The target is a DUF1330 domain-containing protein from Paenibacillaceae.

Target sequence: MNAYALMVEYRIEEEARADYLALIGRLAEGGVPVSLYEGTDQPNLFVEIWPAASEEEARACQEERLSERSPWVGIGGMVAGGRSRIHAWTFKPSLGRRPLA

Starting minibinder: MIKKDDPDALLLFRDEDDDVIAAALFGDGDDYEIYNNENFDNEEEVEKFIKYIELYFEGDYEELKKEGVDILSPSSFEKQ

This is the structural model for those sequences.
């Protein structure tokens, strides 16, 4: 895996959870290459992982994902503390990559 | 019976300000990848992240929580 990614993290208001999951389900039907994670002991903590082939691609993805034109903009009203609590970071491969062997 | 055999997992490593400074994404078996936040160039913390990954494999989830490591599971909401 070539190891660049965009991560988007937020907490969803419990009362908005059902609407959030419905929105995500509709957006994912478009074949969008996003993976969704939820906190094992922290319900409603969600992380989106968007794969990228390069640092530049990851940054372009970040700009597009956070843009006012994004189909994902509706999540902002569902986030605990509002859209300012949506955190996004671009990630790159770590030094010292290791299988355990 | 659980049929999700090798759950992918995501571990988030945070700093004191709750910013995610690194993450580990697990595949099947003992495969994993560490990702570093591009805004944090702290290469000296790699050894600490590897230690957290070992705690995860050993099932020491309470120690991970004590260290502030979040554990996330893949969402099963792929289609509605």
């Amino acid at each position: 895996m070539n190891a660049y990614a965009l991560m988007v993290e937020y907490r969803i208001e419990e009362e908005a959870r059902a609407d959030y999951l419905a929105l995500i389900g509709r957006l994912a039907e478009g074949g969008v290459p996003v993976s969704l994670y939820e906190g094992t002991d922290q319900p409603n903590l969600f992380v989106e992982i968007w794969p990228a082939a390069s640092e530049e691609e990851a940054r372009a993805c970040q700009e597009e994902r956070l843009s006012e034109r994004s189909p994902w903009v509706g999540i902002g009203g569902m986030v605990a503390g509002g859209r300012s609590r949506i955190h996004a970071w671009t990630f790159k491969p770590s030094l010292g990559r290791r299988p355990l062997a | 019976m659980i049929k999700k055999d090798d759950p992918d997992a995501l571990l988030l490593f945070r700093d004191e300000d709750d910013d995610v400074i690194a993450a580990a994404l697990f595949g099947d078996g003992d495969d994993y990848e560490i990702y570093n936040n591009e805004n944090f160039d702290n290469e000296e913390e790699v050894e600490k992240f590897i230690k957290y990954i070992e705690l995860y494999f050993e099932g020491d989830y309470e120690e991970l929580k004590k260290e502030g490591v979040d554990i996330l599971s893949p969402s099963s909401f792929e289609k509605q």

Nothing here is measured in a lab: every structure and every outcome is a computed prediction.

The first mutant changes the binder from L to M at position 10, Y to R at 35, K to R at 65 and L to Y at 72. On the target, the two leucines rest against the strands bearing Y37 and V47, the tyrosine covers A3, A5 and F91, and the lysine pairs with D41. Does predicted affinity improve? No, it drops, and the starting design remains the incumbent, the best so far. Binder M10 and R65 keep the old partners, R35 reaches the target's N-terminal backbone, and Y72 hydrogen-bonds to target E9. These added bonds leave the loss unexplained.

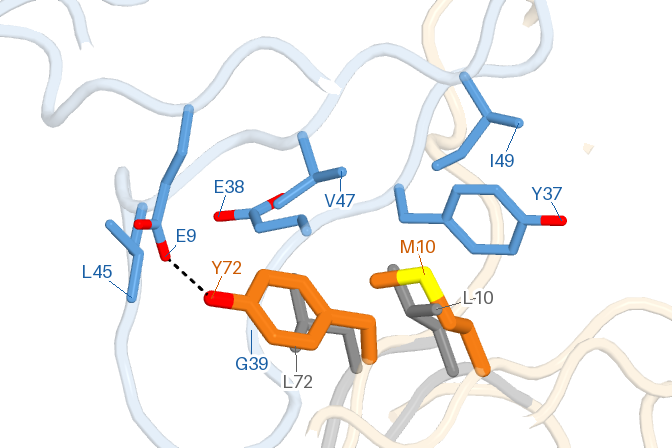
L to Y at 72 and L to M at 10 near target E9, Y37, V47 and I49, with old side chains gray, new ones orange and target residues blue. Dashes in these pictures mark polar contacts in a single prediction; the description keeps to bonds found in a majority of the models.

Do L to F at position 12, D to N at 19, N to Y at 36 and L to K at 72 bring stronger predicted binding? Binder L12 grazes target E9 and V47, D19 grazes W89, N36 pairs backbones with K92, and L72 lies on Y37 and V47. No, predicted binding weakens. The new aromatic rings add packing, but binder K72 finds no lasting partner, and nearby hydrogen bonds to target T40 and Q42 disappear. A charge probably suits this hydrophobic patch poorly.

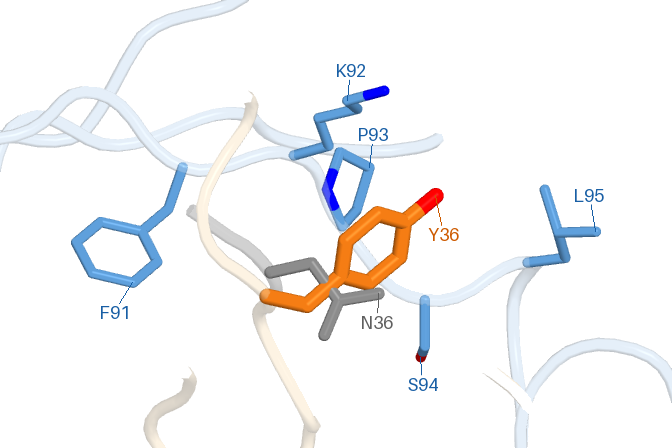
N to Y at 36 beside target F91, K92 and S94.

The next mutant has V to I at position 20, A to L at 22, Y to L at 35 and E to T at 38. The first three original residues all meet target F91, A22 only faintly, while binder E38 bonds to target T90 and R59. Is predicted binding impaired? Yes, severely. No reliable bound arrangement emerges, so the damage cannot be traced to any one mutation.

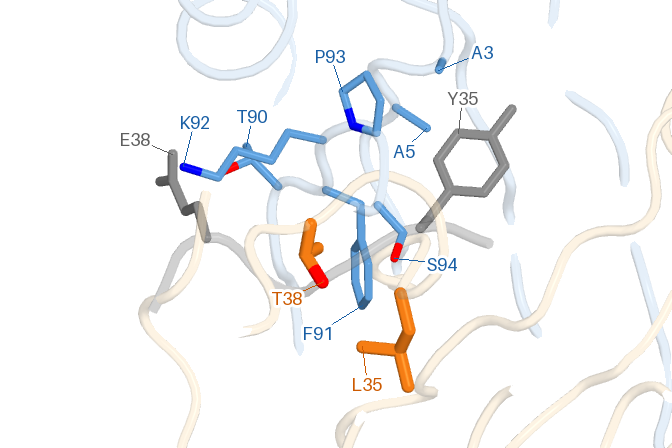
E to T at 38 and Y to L at 35, laid onto the earlier pose near target A3, A5, T90 and F91.

How do I to M at position 34, N to V at 39, L to G at 72 and E to L at 78 change predicted affinity? Binder I34 pairs with target S94, N39 brushes W89, L72 covers Y37 and V47, and E78 has no regular partner. They probably lower it greatly, and the binder can no longer be placed with confidence. Glycine removes a packing side chain and tends to destabilize strands, making it a plausible but unproven cause.

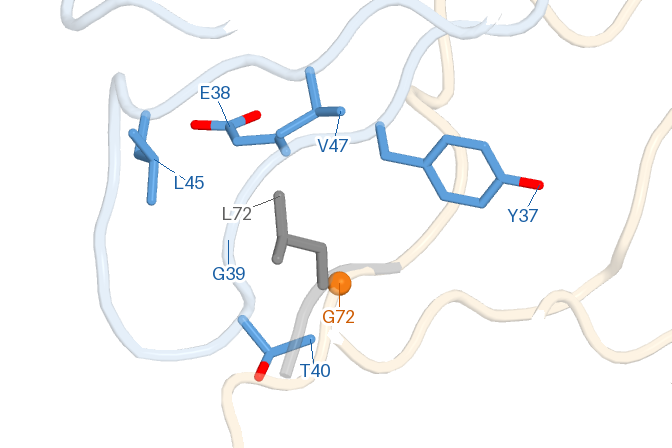
L to G at 72 against target Y37, G39 and V47.

Are L to M at position 10, A to P at 23, E to K at 38 and E to D at 43 bad news for binding? Binder L10 sits on target Y37, V47 and I49, A23 skims M7 and F91, E38 holds T90 and R59, and helical E43 makes no lasting contact. Yes, the prediction is bad news. Binder M10 keeps its partners and P23 meets target F91, but K38 loses the bonds to T90 and R59. Repulsion from that arginine may contribute, as may a proline within a strand.

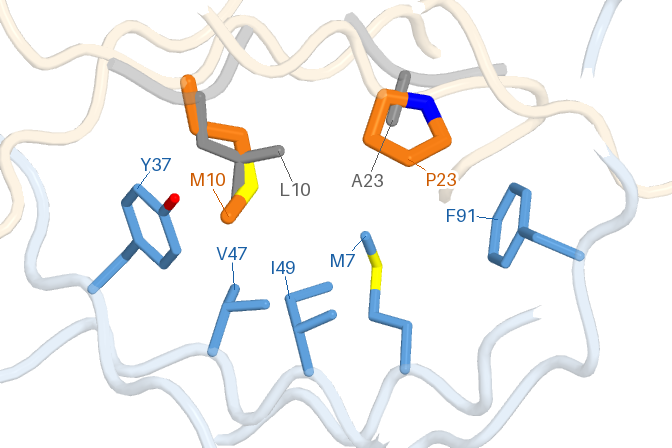
L to M at 10 and A to P at 23 with target M7, Y37, V47, I49 and F91.

Binder D70, on a strand, hydrogen-bonds to target Q42. Does D to E at position 70 give a design at least as good as the incumbent? No, it is predicted to fall short. The glutamate hardly reaches Q42, and elsewhere binder E38 loses its hold on target T90. Since the charge is unchanged, the extra methylene probably misplaces the carboxylate.

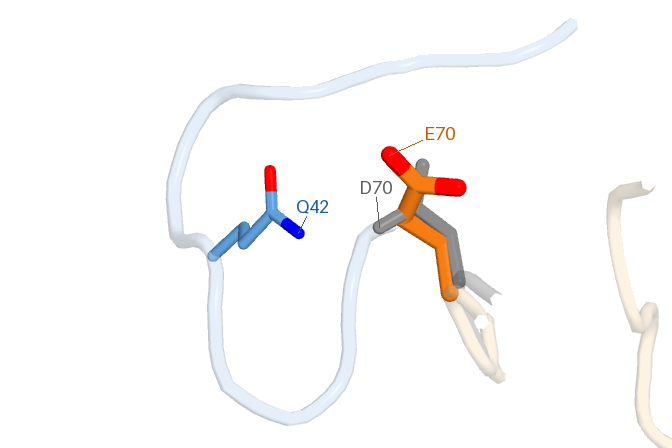
D to E at 70 beside target Q42.

Could Y to L at position 35 improve affinity, given that this strand tyrosine spreads across target A3, A5 and F91? Yes, predicted affinity improves, and this mutant becomes the incumbent. The leucine packs against F91 alone, so a compact hydrophobic side chain seems to fit better despite touching less. This mutation also appeared in an earlier losing mutant, which shows how a group can hide a useful change.

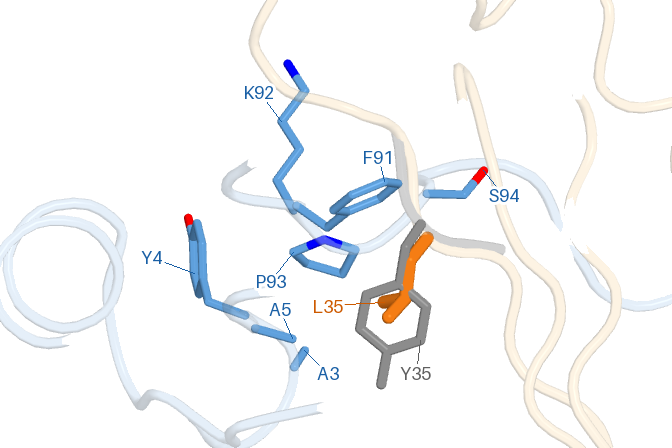
Y to L at 35 among target A3, A5 and F91.

Do L to R at position 25, V to L at 46, L to F at 72 and S to V at 73 strengthen binding? Binder L25 and V46 lightly touch target Y37 and S94 respectively, L72 covers Y37 and V47, and S73 hydrogen-bonds to T40. No, binding is predicted to weaken. Binder R25 bonds to target S35 and Y37, and F72 extends to L45. However, V73 has no hydroxyl to offer target T40, and packing on W89 is lost elsewhere, which may outweigh those gains.

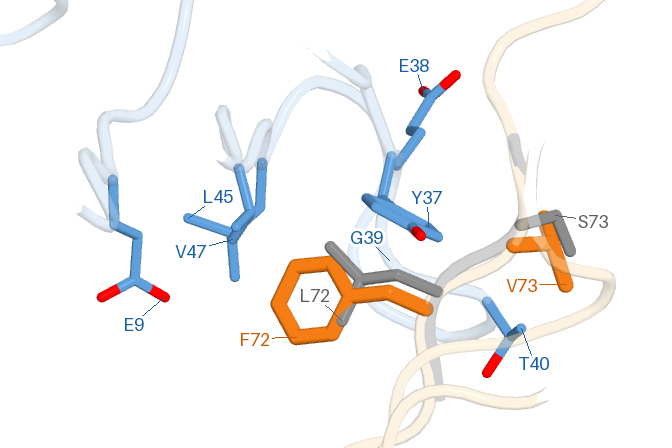
L to F at 72 and S to V at 73 with target Y37, T40, L45 and V47.

Now take R to E at position 14, A to K at 22, E to M at 38 and E to H at 78. Binder R14 forms a salt bridge with target E9, A22 grazes F91, E38 lies along T90 to K92, and E78 brushes S35 and L36. Do these impair binding? Yes, predicted binding suffers badly, with no trustworthy pose. Placing an acid opposite target E9 is a likely contributor, though it is not tested alone.

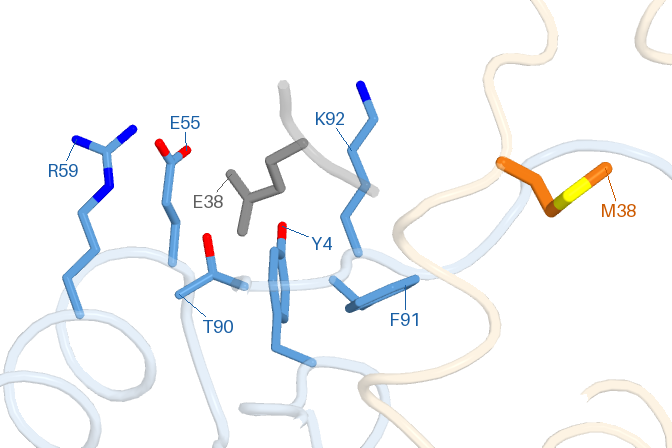
E to M at 38, laid onto the earlier pose near target E55, R59 and T90.

What happens to affinity with R to H at position 14, N to D at 39, K to N at 65 and L to G at 72? Binder R14 and K65 pair with target E9 and D41, N39 is just within reach of W89, and L72 rests on Y37 and V47. The prediction is that it falls. The binder shifts, and although its D39 gains a salt bridge to target R59, both old bridges and the leucine's packing are gone. One new charge pair apparently cannot replace them.

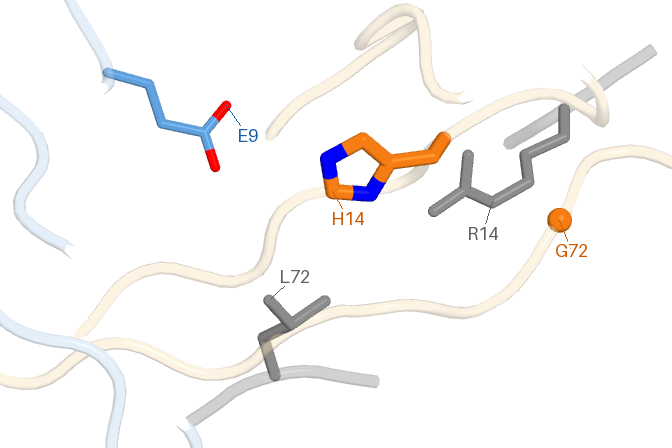
L to G at 72 and R to H at 14, with the old binder laid onto the new pose and target E9 shown.

Are D to K at position 5, E to T at 38, E to I at 78 and K to N at 79 bad news? All lie in binder loops: D5 and K79 have no regular partners, E38 lies along target T90 to K92 near the like-charged E55, and E78 skims S35 and L36. No, they are predicted to be good news, and all four pass into the new incumbent. Binder T38 removes the repulsion and hydrogen-bonds to target R59 and T90. Binder I78 packs against target I24 and L36, N79 bonds to the L36 backbone, and K5 stays free. Any of these may contribute, and none is isolated.

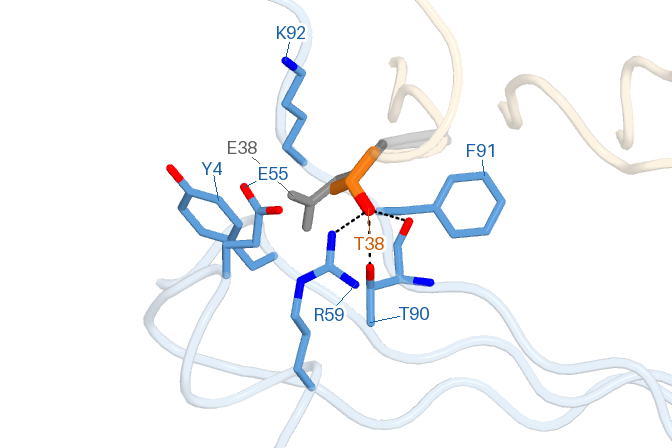
E to T at 38 with target E55, R59, T90, F91 and K92.

Binder S75, in a loop, rests on target L36 and pairs backbones with it. Does S to V at position 75 at least equal the incumbent? Yes, it roughly matches it in the prediction, and the incumbent stays. Valine keeps the backbone bond and adds target Y37 and F46, while binder I78 loses L36. The gains and losses may cancel.

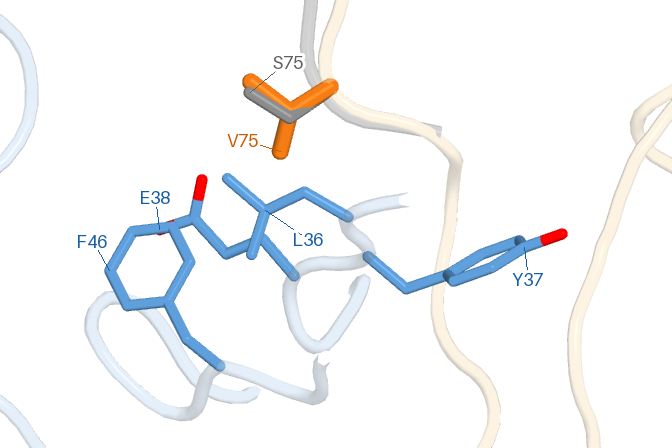
S to V at 75 beside target L36, Y37 and F46.

Does affinity improve with R to Q at position 14, I to V at 21, L to G at 35 and I to A at 78? Binder R14 pairs with target E9, I21 grazes F91, L35 packs against F91, and I78 covers I24 and L36. No, predicted affinity drops sharply. Binder Q14 trades the salt bridge for contact with target W89, V21 loses touch, G35 only skims the surface, and A78 keeps just L36. Losing a charge pair and hydrophobic bulk together is the likely reason.

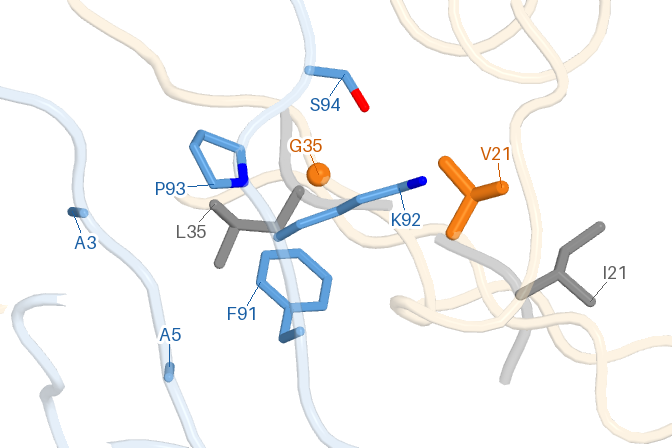
L to G at 35 and I to V at 21 near target A3, A5 and F91.

Binder V20 sits in a loop against target M7, W89 and F91. Does V to I at position 20 bring stronger binding? No, predicted binding is far weaker. Isoleucine touches the same residues, but binder L10 loses target V47 and binder N37 loses W89. The site may be too tight for one more carbon, so that neighbouring contacts are disturbed. This mutation could also explain the earlier collapse of the mutant that contained it.

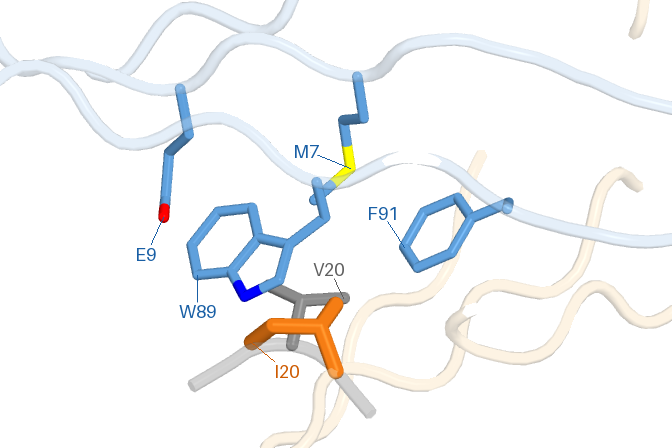
V to I at 20 against target M7, W89 and F91.

Binder D30 is a loop residue with no lasting target contact. Does D to E at position 30 impair binding? No, predicted binding is left about intact, and the incumbent stays. The glutamate also finds no partner, which probably explains the tolerance. Binder T38 loses its hydrogen bond to target R59 with little apparent cost.

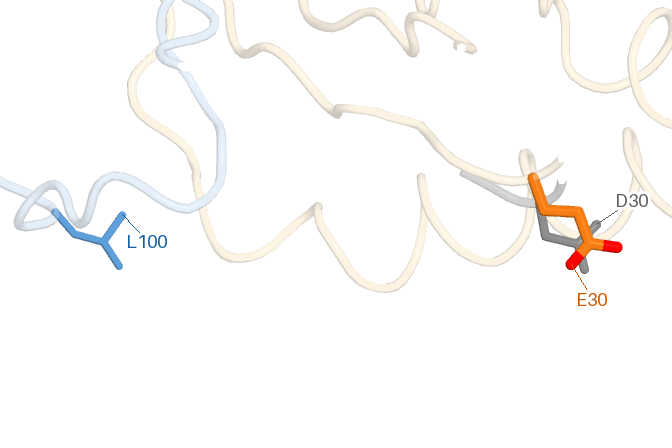
D to E at 30 with target L100.

How does P to A at position 7 change affinity, when this loop proline has no steady hold on the target? It probably lowers it, the prediction says. The alanine packs against target Y37 and bonds to it through its backbone, yet binder L10 loses V47 and binder N37 loses W89. Proline's rigidity may help shape the loop leading into the binder's first strand.

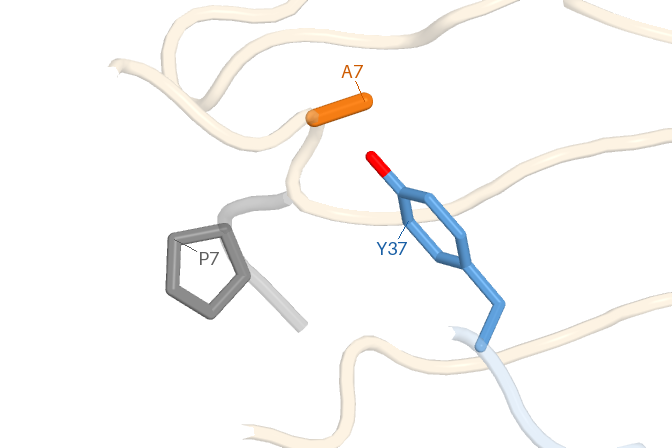
P to A at 7 beside target Y37, with the old binder laid onto the new pose.

Is S to I at position 75, where the serine packs and pairs backbones with target L36, bad news for binding? No, it is predicted to be neither good nor bad, and the incumbent stays. Isoleucine keeps the backbone bond and reaches target Y37, E38 and F46, while binder I78 again loses L36. As with valine, the backbone seems to matter more here than the side chain.

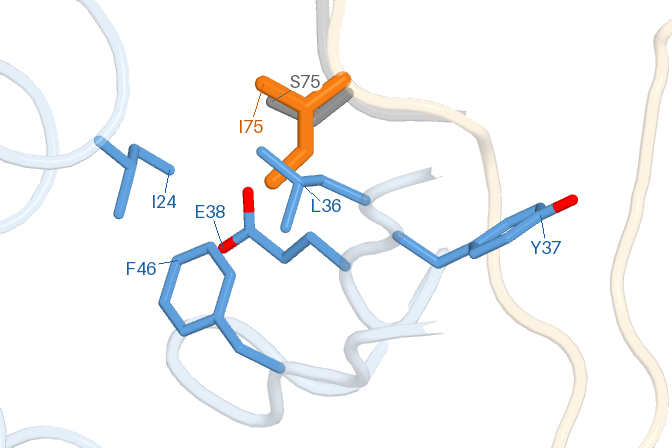
S to I at 75 with target L36, Y37, E38 and F46.

The best design overall carries Y to L at position 35, D to K at 5, E to T at 38, E to I at 78 and K to N at 79. It is predicted to bind far better than the starting design, with a confidently modelled interface.

Final sequence: MIKKKDPDALLLFRDEDDDVIAAALFGDGDDYEILNNTNFDNEEEVEKFIKYIELYFEGDYEELKKEGVDILSPSSFINQ

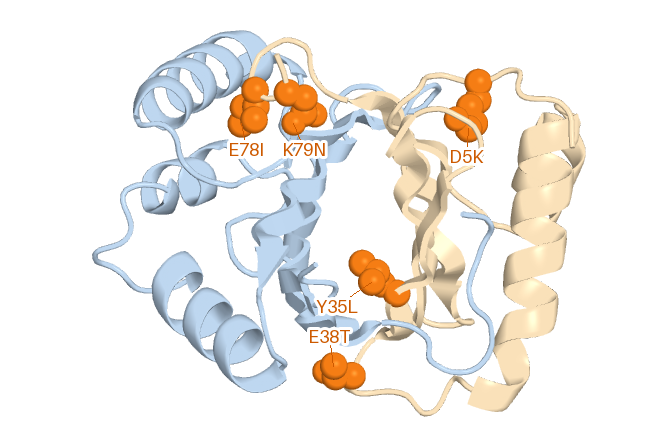
The final complex, with the target pale blue, the binder pale orange and the side chains that differ from the start as orange spheres.

For this target, the predictions favor backbone pairing along two edges: binder positions 34, 36 and 38 with target S94, K92 and T90, and binder positions 71, 73 and 75 with target T40, E38 and L36. Between them they favor closely fitted aliphatic side chains, with binder V20 against target M7, W89 and F91, binder L35 on F91, and binder L10 and L72 on Y37 and V47. The preferred polar partners are binder R14 for target E9 and the short D70 for Q42. A neutral T38 near target E55 and a hydrophobic I78 on I24 and L36 are favored as part of a group.

The predictions argue against lengthening binder V20 or D70 and against replacing P7 with alanine. Every mutant that alters binder L10, R14 or L72 also fares worse, although always alongside other mutations. Binder positions 30 and 75 tolerate the changes tried, and extra contacts alone are a poor guide to better predicted binding.